# Designing an antibody Fv against thioredoxin

How can an antibody grip a surface made mostly of loops, where charged side chains lie among prolines, other nonpolar groups and exposed backbone? Burying the nonpolar parts is favorable, but each polar group that loses water needs a new partner. This site on thioredoxin from Buchnera aphidicola poses that problem.

Target sequence: MNNNNIIIVTDKNFETLVLEEKKPVLVDFWAPWCNPCKILSPILEEIAQEYIKTIVIAKINVDENPNIAPQYSIRGIPTLLFFKEGNLLGTKVGALSKLELKNFLDTHLNK

Starting Fv: VH: EVQLVQSGAEVKKPGESLKISCKGSGYIRASSMIGWVRQMPGKGLEWMGLIYLYPSYTEYSPSFQGQVTISADKSITTAYLQWSSLKASDTAMYYCARLILKSTLIVQSWGQGTLVTVSS VL: DIVMTQTPLSSPVTLGQPASISCRSSQSLYFSPGIYTLSWLQQRPGQPPRLLIYEASTRASGVPDRFSGSGAGTDFTLKISRVEAEDVGVYYCMQSLEPPDTFGGGTKVEIK

Structure prediction before any mutation:
Amino acid sequence: MNNNNIIIVTDKNFETLVLEEKKPVLVDFWAPWCNPCKILSPILEEIAQEYIKTIVIAKINVDENPNIAPQYSIRGIPTLLFFKEGNLLGTKVGALSKLELKNFLDTHLNK
Amino acid sequence: EVQLVQSGAEVKKPGESLKISCKGSGYIRASSMIGWVRQMPGKGLEWMGLIYLYPSYTEYSPSFQGQVTISADKSITTAYLQWSSLKASDTAMYYCARLILKSTLIVQSWGQGTLVTVSS
Amino acid sequence: DIVMTQTPLSSPVTLGQPASISCRSSQSLYFSPGIYTLSWLQQRPGQPPRLLIYEASTRASGVPDRFSGSGAGTDFTLKISRVEAEDVGVYYCMQSLEPPDTFGGGTKVEIK
Repeated sequence: MNNNNIIIVTDKNFETLVLEEKKPVLVDFWAPWCNPCKILSPILEEIAQEYIKTIVIAKINVDENPNIAPQYSIRGIPTLLFFKEGNLLGTKVGALSKLELKNFLDTHLNK
Repeated sequence: EVQLVQSGAEVKKPGESLKISCKGSGYIRASSMIGWVRQMPGKGLEWMGLIYLYPSYTEYSPSFQGQVTISADKSITTAYLQWSSLKASDTAMYYCARLILKSTLIVQSWGQGTLVTVSS
Repeated sequence: DIVMTQTPLSSPVTLGQPASISCRSSQSLYFSPGIYTLSWLQQRPGQPPRLLIYEASTRASGVPDRFSGSGAGTDFTLKISRVEAEDVGVYYCMQSLEPPDTFGGGTKVEIK
């Protein structure tokens, strides 16, 4: 669970670790009981290593941190939000393949 | 197991205010929400909106935005649906429903309903 | 808003025979592999709605196995393999993919 390349975000540190981060941040909204989240988790670990110099990968447990998900209208998990310079630039709902996730990231990184 | 108990039936006149309640019992997860649904006499179900019990964040269906107020008192796990000025067209059965976030948003259980009758 | 269209409006059926209800959405309800954000509700006469099926094909707790859901994309089906007297009522599909949540118009199942 605690990969050195993936940071854990909470209601208390979301602003500092996500919105104030200089690098682009991909935030995974998840919960331990979520089966599609289990499919996505190893893919995120691979992506975190491959993109280690270009993005920050963050995870927020929505059961333990109830305040952020409503602000972004999260209606299912997993949901991935892509932030750059504090601005939400992209949203992807549901589990993705590694290729789909790379395409999503590369689209937003080129902009 | 979560049970939802709604306040009793109401008979009102146009122009009166009204606040009906939906009290939950049992385990409530932080990702739980309470939704409100209208069923006009002889008609189908209409989604009105929802509220997160923590931190009491609300969403409204566009046709109900500004027509009702959805609120909650999380200390007693109770959601409310409120009108400042009732119209005869507000006559309907009103249900609350508990939504939980599994992989997707699921309407897990329903209250028994509150019949609201608005007539001169 | 995602529009949900149910057919038929009324389904009179002989006891012990199957019933089938269709629901079509104006856009795909795909969430993730094998998961569509489509629920089926049952409303017996004079009662509140009751969840039957969620995520298109998963039966809710306590729902008899004669109820089954299937479908993908924009087309979904609720089947009752052998209709019983207690199955009389109105059945609704509901999407929860995008706000606002929306319902189909309902299908009345009745014994003929």

All structures and outcomes here are computed, not measured. Binder residues carry HC (heavy chain) or LC (light chain), and unprefixed residues belong to the target. Numbering is sequential along each chain. Each trial modifies the reference, the best design so far.

## Trial 1

Q: HC Arg29 in CDR-H1 grazes Asp63, and LC Ser96 in CDR-L3 grazes Arg75. Would you expect HC p.Arg29Tyr with LC p.Ser96Tyr to loosen the binder's hold?

A: Yes, the predicted hold loosens, and the start remains the reference. The model cannot place this variant reliably, so its contacts are unknown. Either new ring might crowd the interface.

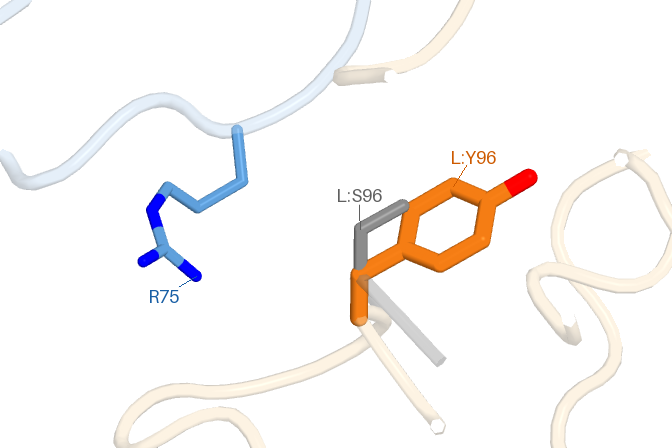
LC p.Ser96Tyr near target Arg75, with the old side chain gray, the new one orange and the target blue. Only one of the repeated predictions is pictured each time, with dashes for its possible hydrogen bonds; the text counts only contacts that most of the models share.

## Trial 2

Q: HC Pro55 in CDR-H2 rests against Asn67, while HC Lys102 in CDR-H3 brushes Trp33 and Ile77. Would ordering HC p.Pro55Ser with HC p.Lys102Arg give you a better binder?

A: Yes, a better binder is predicted, and both substitutions enter the reference. Each new residue keeps its predecessor's contacts, while LC Phe31 loses its packing against Ile77. These contacts do not explain the gain.

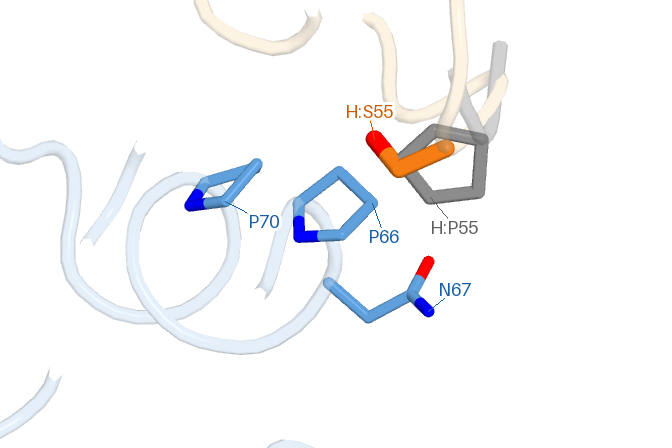
HC p.Pro55Ser with target Pro66, Asn67 and Pro70.

## Trial 3

Q: HC Ser31 in CDR-H1 hydrogen-bonds to Asp63, and LC Glu98 in CDR-L3 just reaches Arg75. What does HC p.Ser31Thr with LC p.Glu98Gln do to affinity?

A: It raises predicted affinity, and both carry forward. HC Thr31 trades the hydrogen bond for packing against Val62, LC Gln98 stays marginal, and HC Leu101 stops packing against Arg75. Threonine's extra methyl may suit the nonpolar valine, though neither substitution is tested alone.

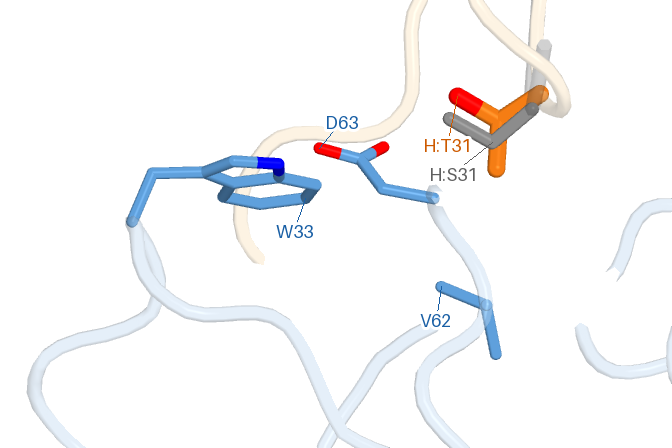
HC p.Ser31Thr with target Trp33, Val62 and Asp63.

## Trial 4

Q: HC Ala30 in CDR-H1 sits against Asp63 and Pro66, and LC Leu97 in CDR-L3 skims Arg75. Does HC p.Ala30Lys with LC p.Leu97Lys compromise recognition?

A: No, predicted recognition is essentially unaffected, and the reference stands. HC Lys30 keeps only the Pro66 contact, LC Lys97 still skims Arg75, and HC Leu101 regains Arg75. Both new charges may remain in water, where they cost little.

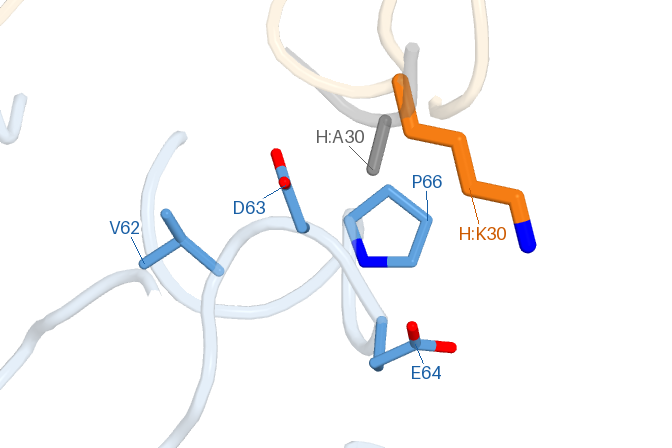
HC p.Ala30Lys with target Asp63, Glu64 and Pro66.

## Trial 5

Q: LC Phe31 in CDR-L1 covers Gly76 and Val93, and LC Asp101 in CDR-L3 forms a salt bridge with Arg75. Would you estimate that LC p.Phe31Leu with LC p.Asp101Tyr improves, impairs or maintains binding?

A: It is predicted to impair binding severely, and neither is kept. No dependable model of the complex emerges. Losing a flat aromatic face, a countercharge for Arg75, or both could be responsible.

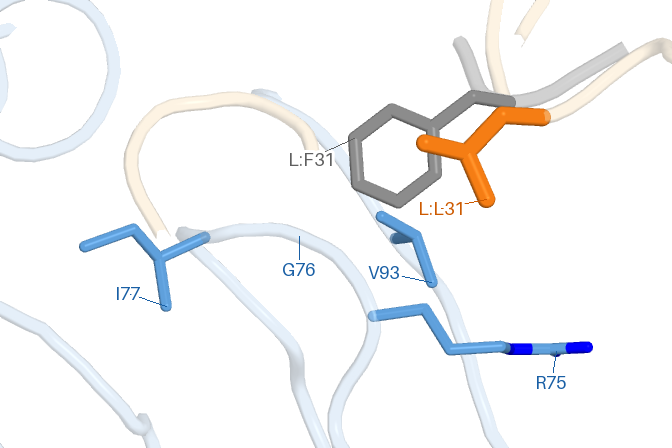
LC p.Phe31Leu with target Gly76, Ile77 and Val93.

## Trial 6

Q: In CDR-H2, HC Tyr52 lies against Pro70 and HC Glu59 forms a salt bridge with Arg75. After HC p.Tyr52Leu and HC p.Glu59Asp, how well does the Fv bind?

A: Far less well, by prediction, so the reference stays. The binding geometry is too uncertain to assign contacts. Aromatic rings pair well with proline, and the shorter aspartate may not reach Arg75, so either change could matter.

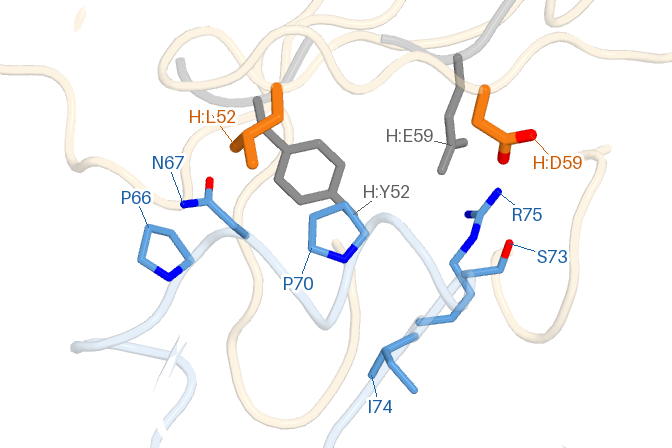
HC p.Tyr52Leu and HC p.Glu59Asp with target residues including Pro70 and Arg75.

## Trial 7

Q: HC Thr31 meets Val62, and HC Tyr57 in CDR-H2 leans on Pro70 and Gln71. Would you expect HC p.Thr31Asp with HC p.Tyr57Phe to loosen the hold?

A: Yes, the modelled hold loosens greatly, and the pair is dropped. HC Asp31 puts a negative charge close to Asp63, and HC Phe57 retains only Pro70. HC Ala30 also loses Asp63, and HC Leu101 loses Trp33. Repulsion between the aspartates is a plausible cause.

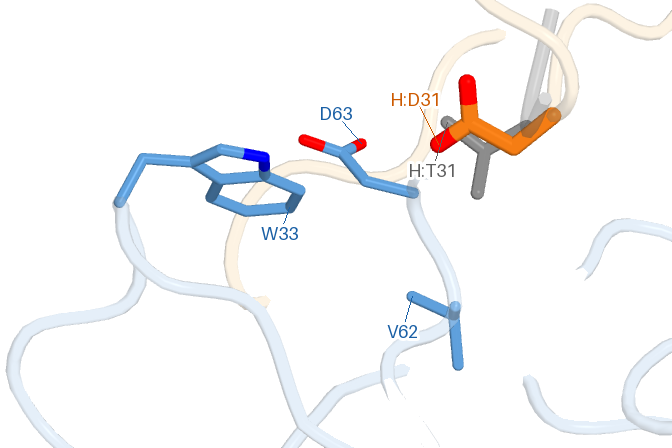
HC p.Thr31Asp with target Trp33, Val62 and Asp63.

## Trial 8

Q: HC Ala30 touches Asp63 and Pro66, while HC Leu105 in CDR-H3 rests on Arg75 and shares a backbone hydrogen bond with it. Would ordering HC p.Ala30Lys with HC p.Leu105Phe give you a better binder?

A: Yes, the computed result is a better binder, which becomes the reference. HC Lys30 keeps Pro66, HC Phe105 lies against Arg75 without the hydrogen bond, and HC Leu101 loses Gly76. An aromatic ring can favor arginine's flat, charged end. The neutral result with HC Lys30 in trial 4 also points toward the phenylalanine, without isolating it.

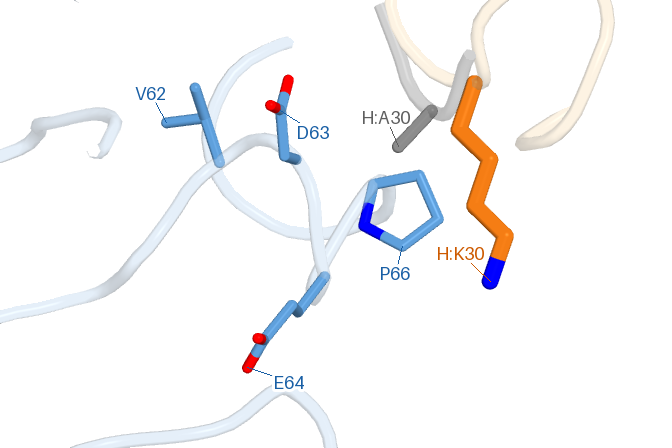
HC p.Ala30Lys with target Asp63, Glu64 and Pro66.

## Trial 9

Q: HC Ser103 in CDR-H3 pairs backbone to backbone with Ile77, and LC Ser96 now has a backbone hydrogen bond to Arg75. What does HC p.Ser103Ile with LC p.Ser96Gln do to affinity?

A: It lowers predicted affinity, so both serines stay. The hydrogen bonds persist and HC Ile103 adds contact with Pro36, leaving the decline unexplained. One position or both may prefer a small side chain.

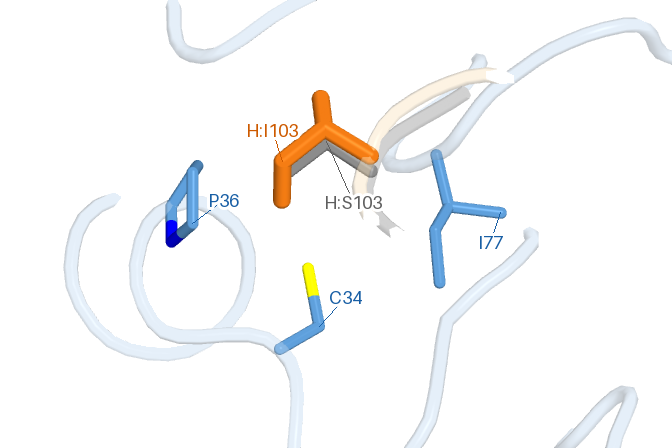
HC p.Ser103Ile with target Cys34, Pro36 and Ile77.

## Trial 10

Q: LC Thr37 in CDR-L1 has no consistent target contact, and LC Leu97 grazes Arg75. Does LC p.Thr37Tyr with LC p.Leu97Lys compromise recognition?

A: No, modelled recognition is about the same, and neither is adopted. LC Tyr37 reaches Arg75 and packs against it, while LC Lys97 remains peripheral. An already well-surrounded arginine may gain little from another neighbor.

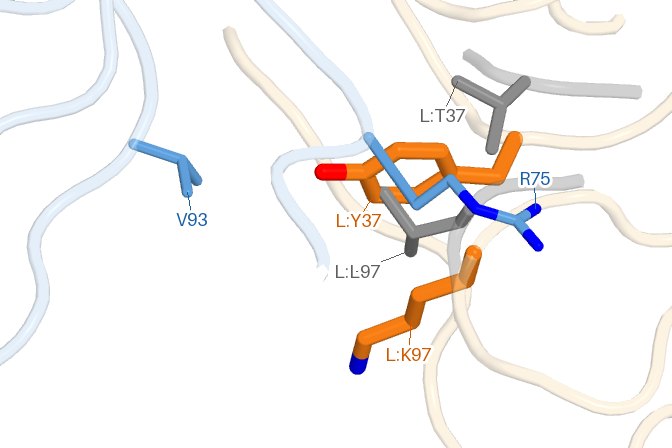
LC p.Thr37Tyr and LC p.Leu97Lys with target Arg75.

## Trial 11

Q: LC Ser96 has its backbone hydrogen bond to Arg75, which LC Leu97 only brushes. Would you estimate that LC p.Ser96Thr with LC p.Leu97Lys improves, impairs or maintains binding?

A: It is expected to maintain binding, and the reference is unchanged. LC Thr96 keeps the bond and LC Lys97 the light contact, although LC Pro99 stops packing against Arg75. Threonine is probably similar enough to serine to fit.

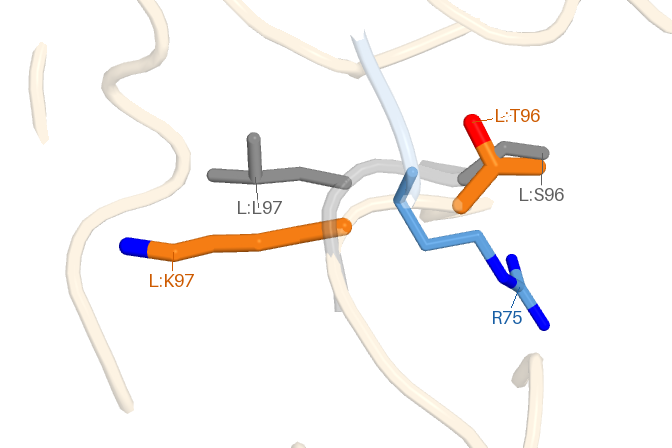
LC p.Ser96Thr and LC p.Leu97Lys with target Arg75.

## Trial 12

Q: HC Phe105 lies against Arg75, and LC Asp101 pairs with its charge. After HC p.Phe105Arg and LC p.Asp101Gly, how well does the Fv bind?

A: Predicted binding is much weaker, and both are discarded. HC Arg105 only grazes Ile74 and Arg75, and LC Gly101 makes no lasting contact. Arg75 also loses its HC Glu59 salt bridge, and its hydrogen bond shifts from LC Ser96 to LC Leu97. HC Leu101 exchanges Trp33 for Gly76. Removing an acid while adding a positive charge probably makes the pocket inhospitable to Arg75.

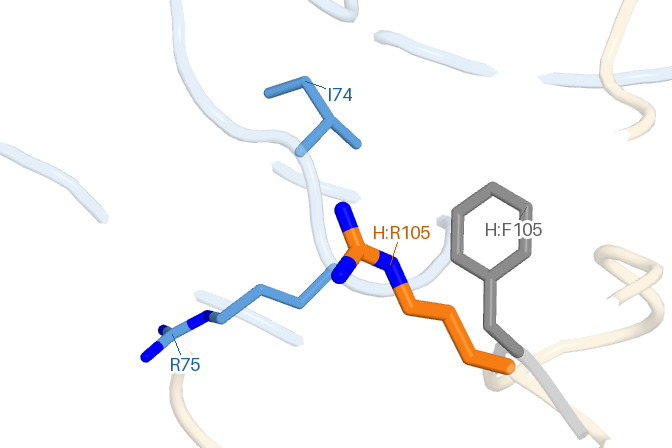
HC p.Phe105Arg with target Ile74 and Arg75.

## Trial 13

Q: HC Tyr57 contacts Pro70 and Gln71, while LC Thr37 has no regular target partner. Would you expect HC p.Tyr57Phe with LC p.Thr37Tyr to loosen the hold?

A: No, the predicted hold is about unchanged, and the reference stands. HC Phe57 keeps both partners, LC Tyr37 meets Arg75, and HC Phe105 gains a backbone hydrogen bond with Arg75. The HC Tyr57 hydroxyl seems dispensable, which casts more suspicion on HC Asp31 in trial 7.

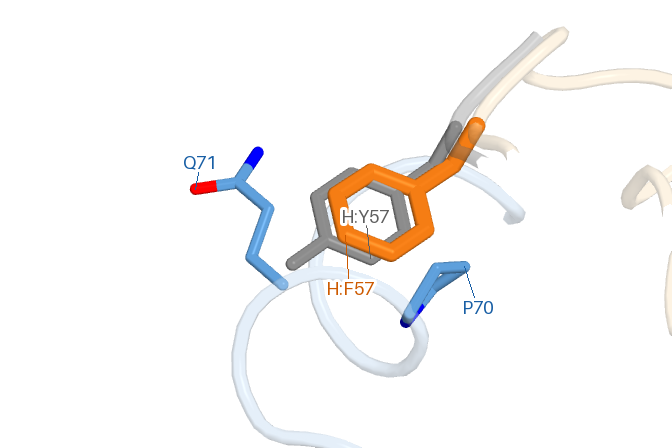
HC p.Tyr57Phe with target Pro70 and Gln71.

## Trial 14

Q: HC Tyr57 rests on Pro70 and Gln71, and LC Pro99 in CDR-L3 on Arg75. Would ordering HC p.Tyr57Phe with LC p.Pro99Ala give you a better binder?

A: No, a roughly equivalent binder is predicted, and neither is retained. HC Phe57 preserves the ring's contacts, while LC Ala99 scarcely reaches Arg75. The proline's packing therefore appears to contribute little.

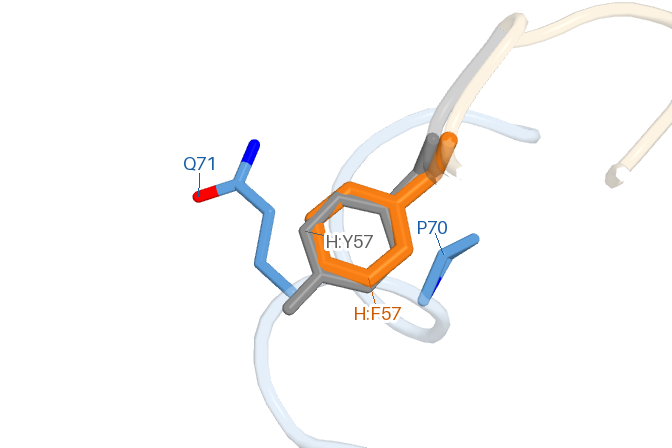
HC p.Tyr57Phe beside target Pro70 and Gln71.

## What this target wants

The best design is the reference from trial 8, predicted to bind far better than the start, with a confidently modelled interface. It carries HC p.Ala30Lys, HC p.Ser31Thr, HC p.Pro55Ser, HC p.Lys102Arg, HC p.Leu105Phe and LC p.Glu98Gln.

Final Fv: VH: EVQLVQSGAEVKKPGESLKISCKGSGYIRKTSMIGWVRQMPGKGLEWMGLIYLYSSYTEYSPSFQGQVTISADKSITTAYLQWSSLKASDTAMYYCARLILRSTFIVQSWGQGTLVTVSS VL: DIVMTQTPLSSPVTLGQPASISCRSSQSLYFSPGIYTLSWLQQRPGQPPRLLIYEASTRASGVPDRFSGSGAGTDFTLKISRVEAEDVGVYYCMQSLQPPDTFGGGTKVEIK

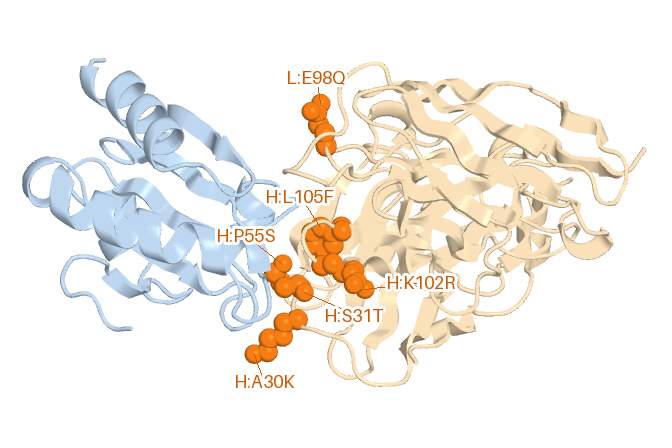
The whole final complex, with the target pale blue, the binder pale orange and side chains that differ from the start as orange spheres.

Because substitutions come in pairs, preferences at single positions are inferences. The predictions favor enclosing Arg75 with acids at HC Glu59 and LC Asp101, an aromatic ring at HC Phe105, and a small hydrogen-bonding residue at LC Ser96. Nearby, they favor small HC Ser103 against the Ile77 backbone, nonpolar HC Leu101 against Trp33 and Ile77, and aromatic LC Phe31 across Gly76, Ile77, Val93 and Gly94. Pro70 appears to suit the rings of HC Tyr52 and HC Tyr57, and Val62 the uncharged HC Thr31.

The predictions disfavor an acid beside Asp63, removing or shortening the acids around Arg75, replacing interface rings with leucine or arginine, and enlarging HC Ser103 and LC Ser96 together. The changes tried at LC Thr37, LC Leu97 and LC Pro99 make little difference to predicted binding.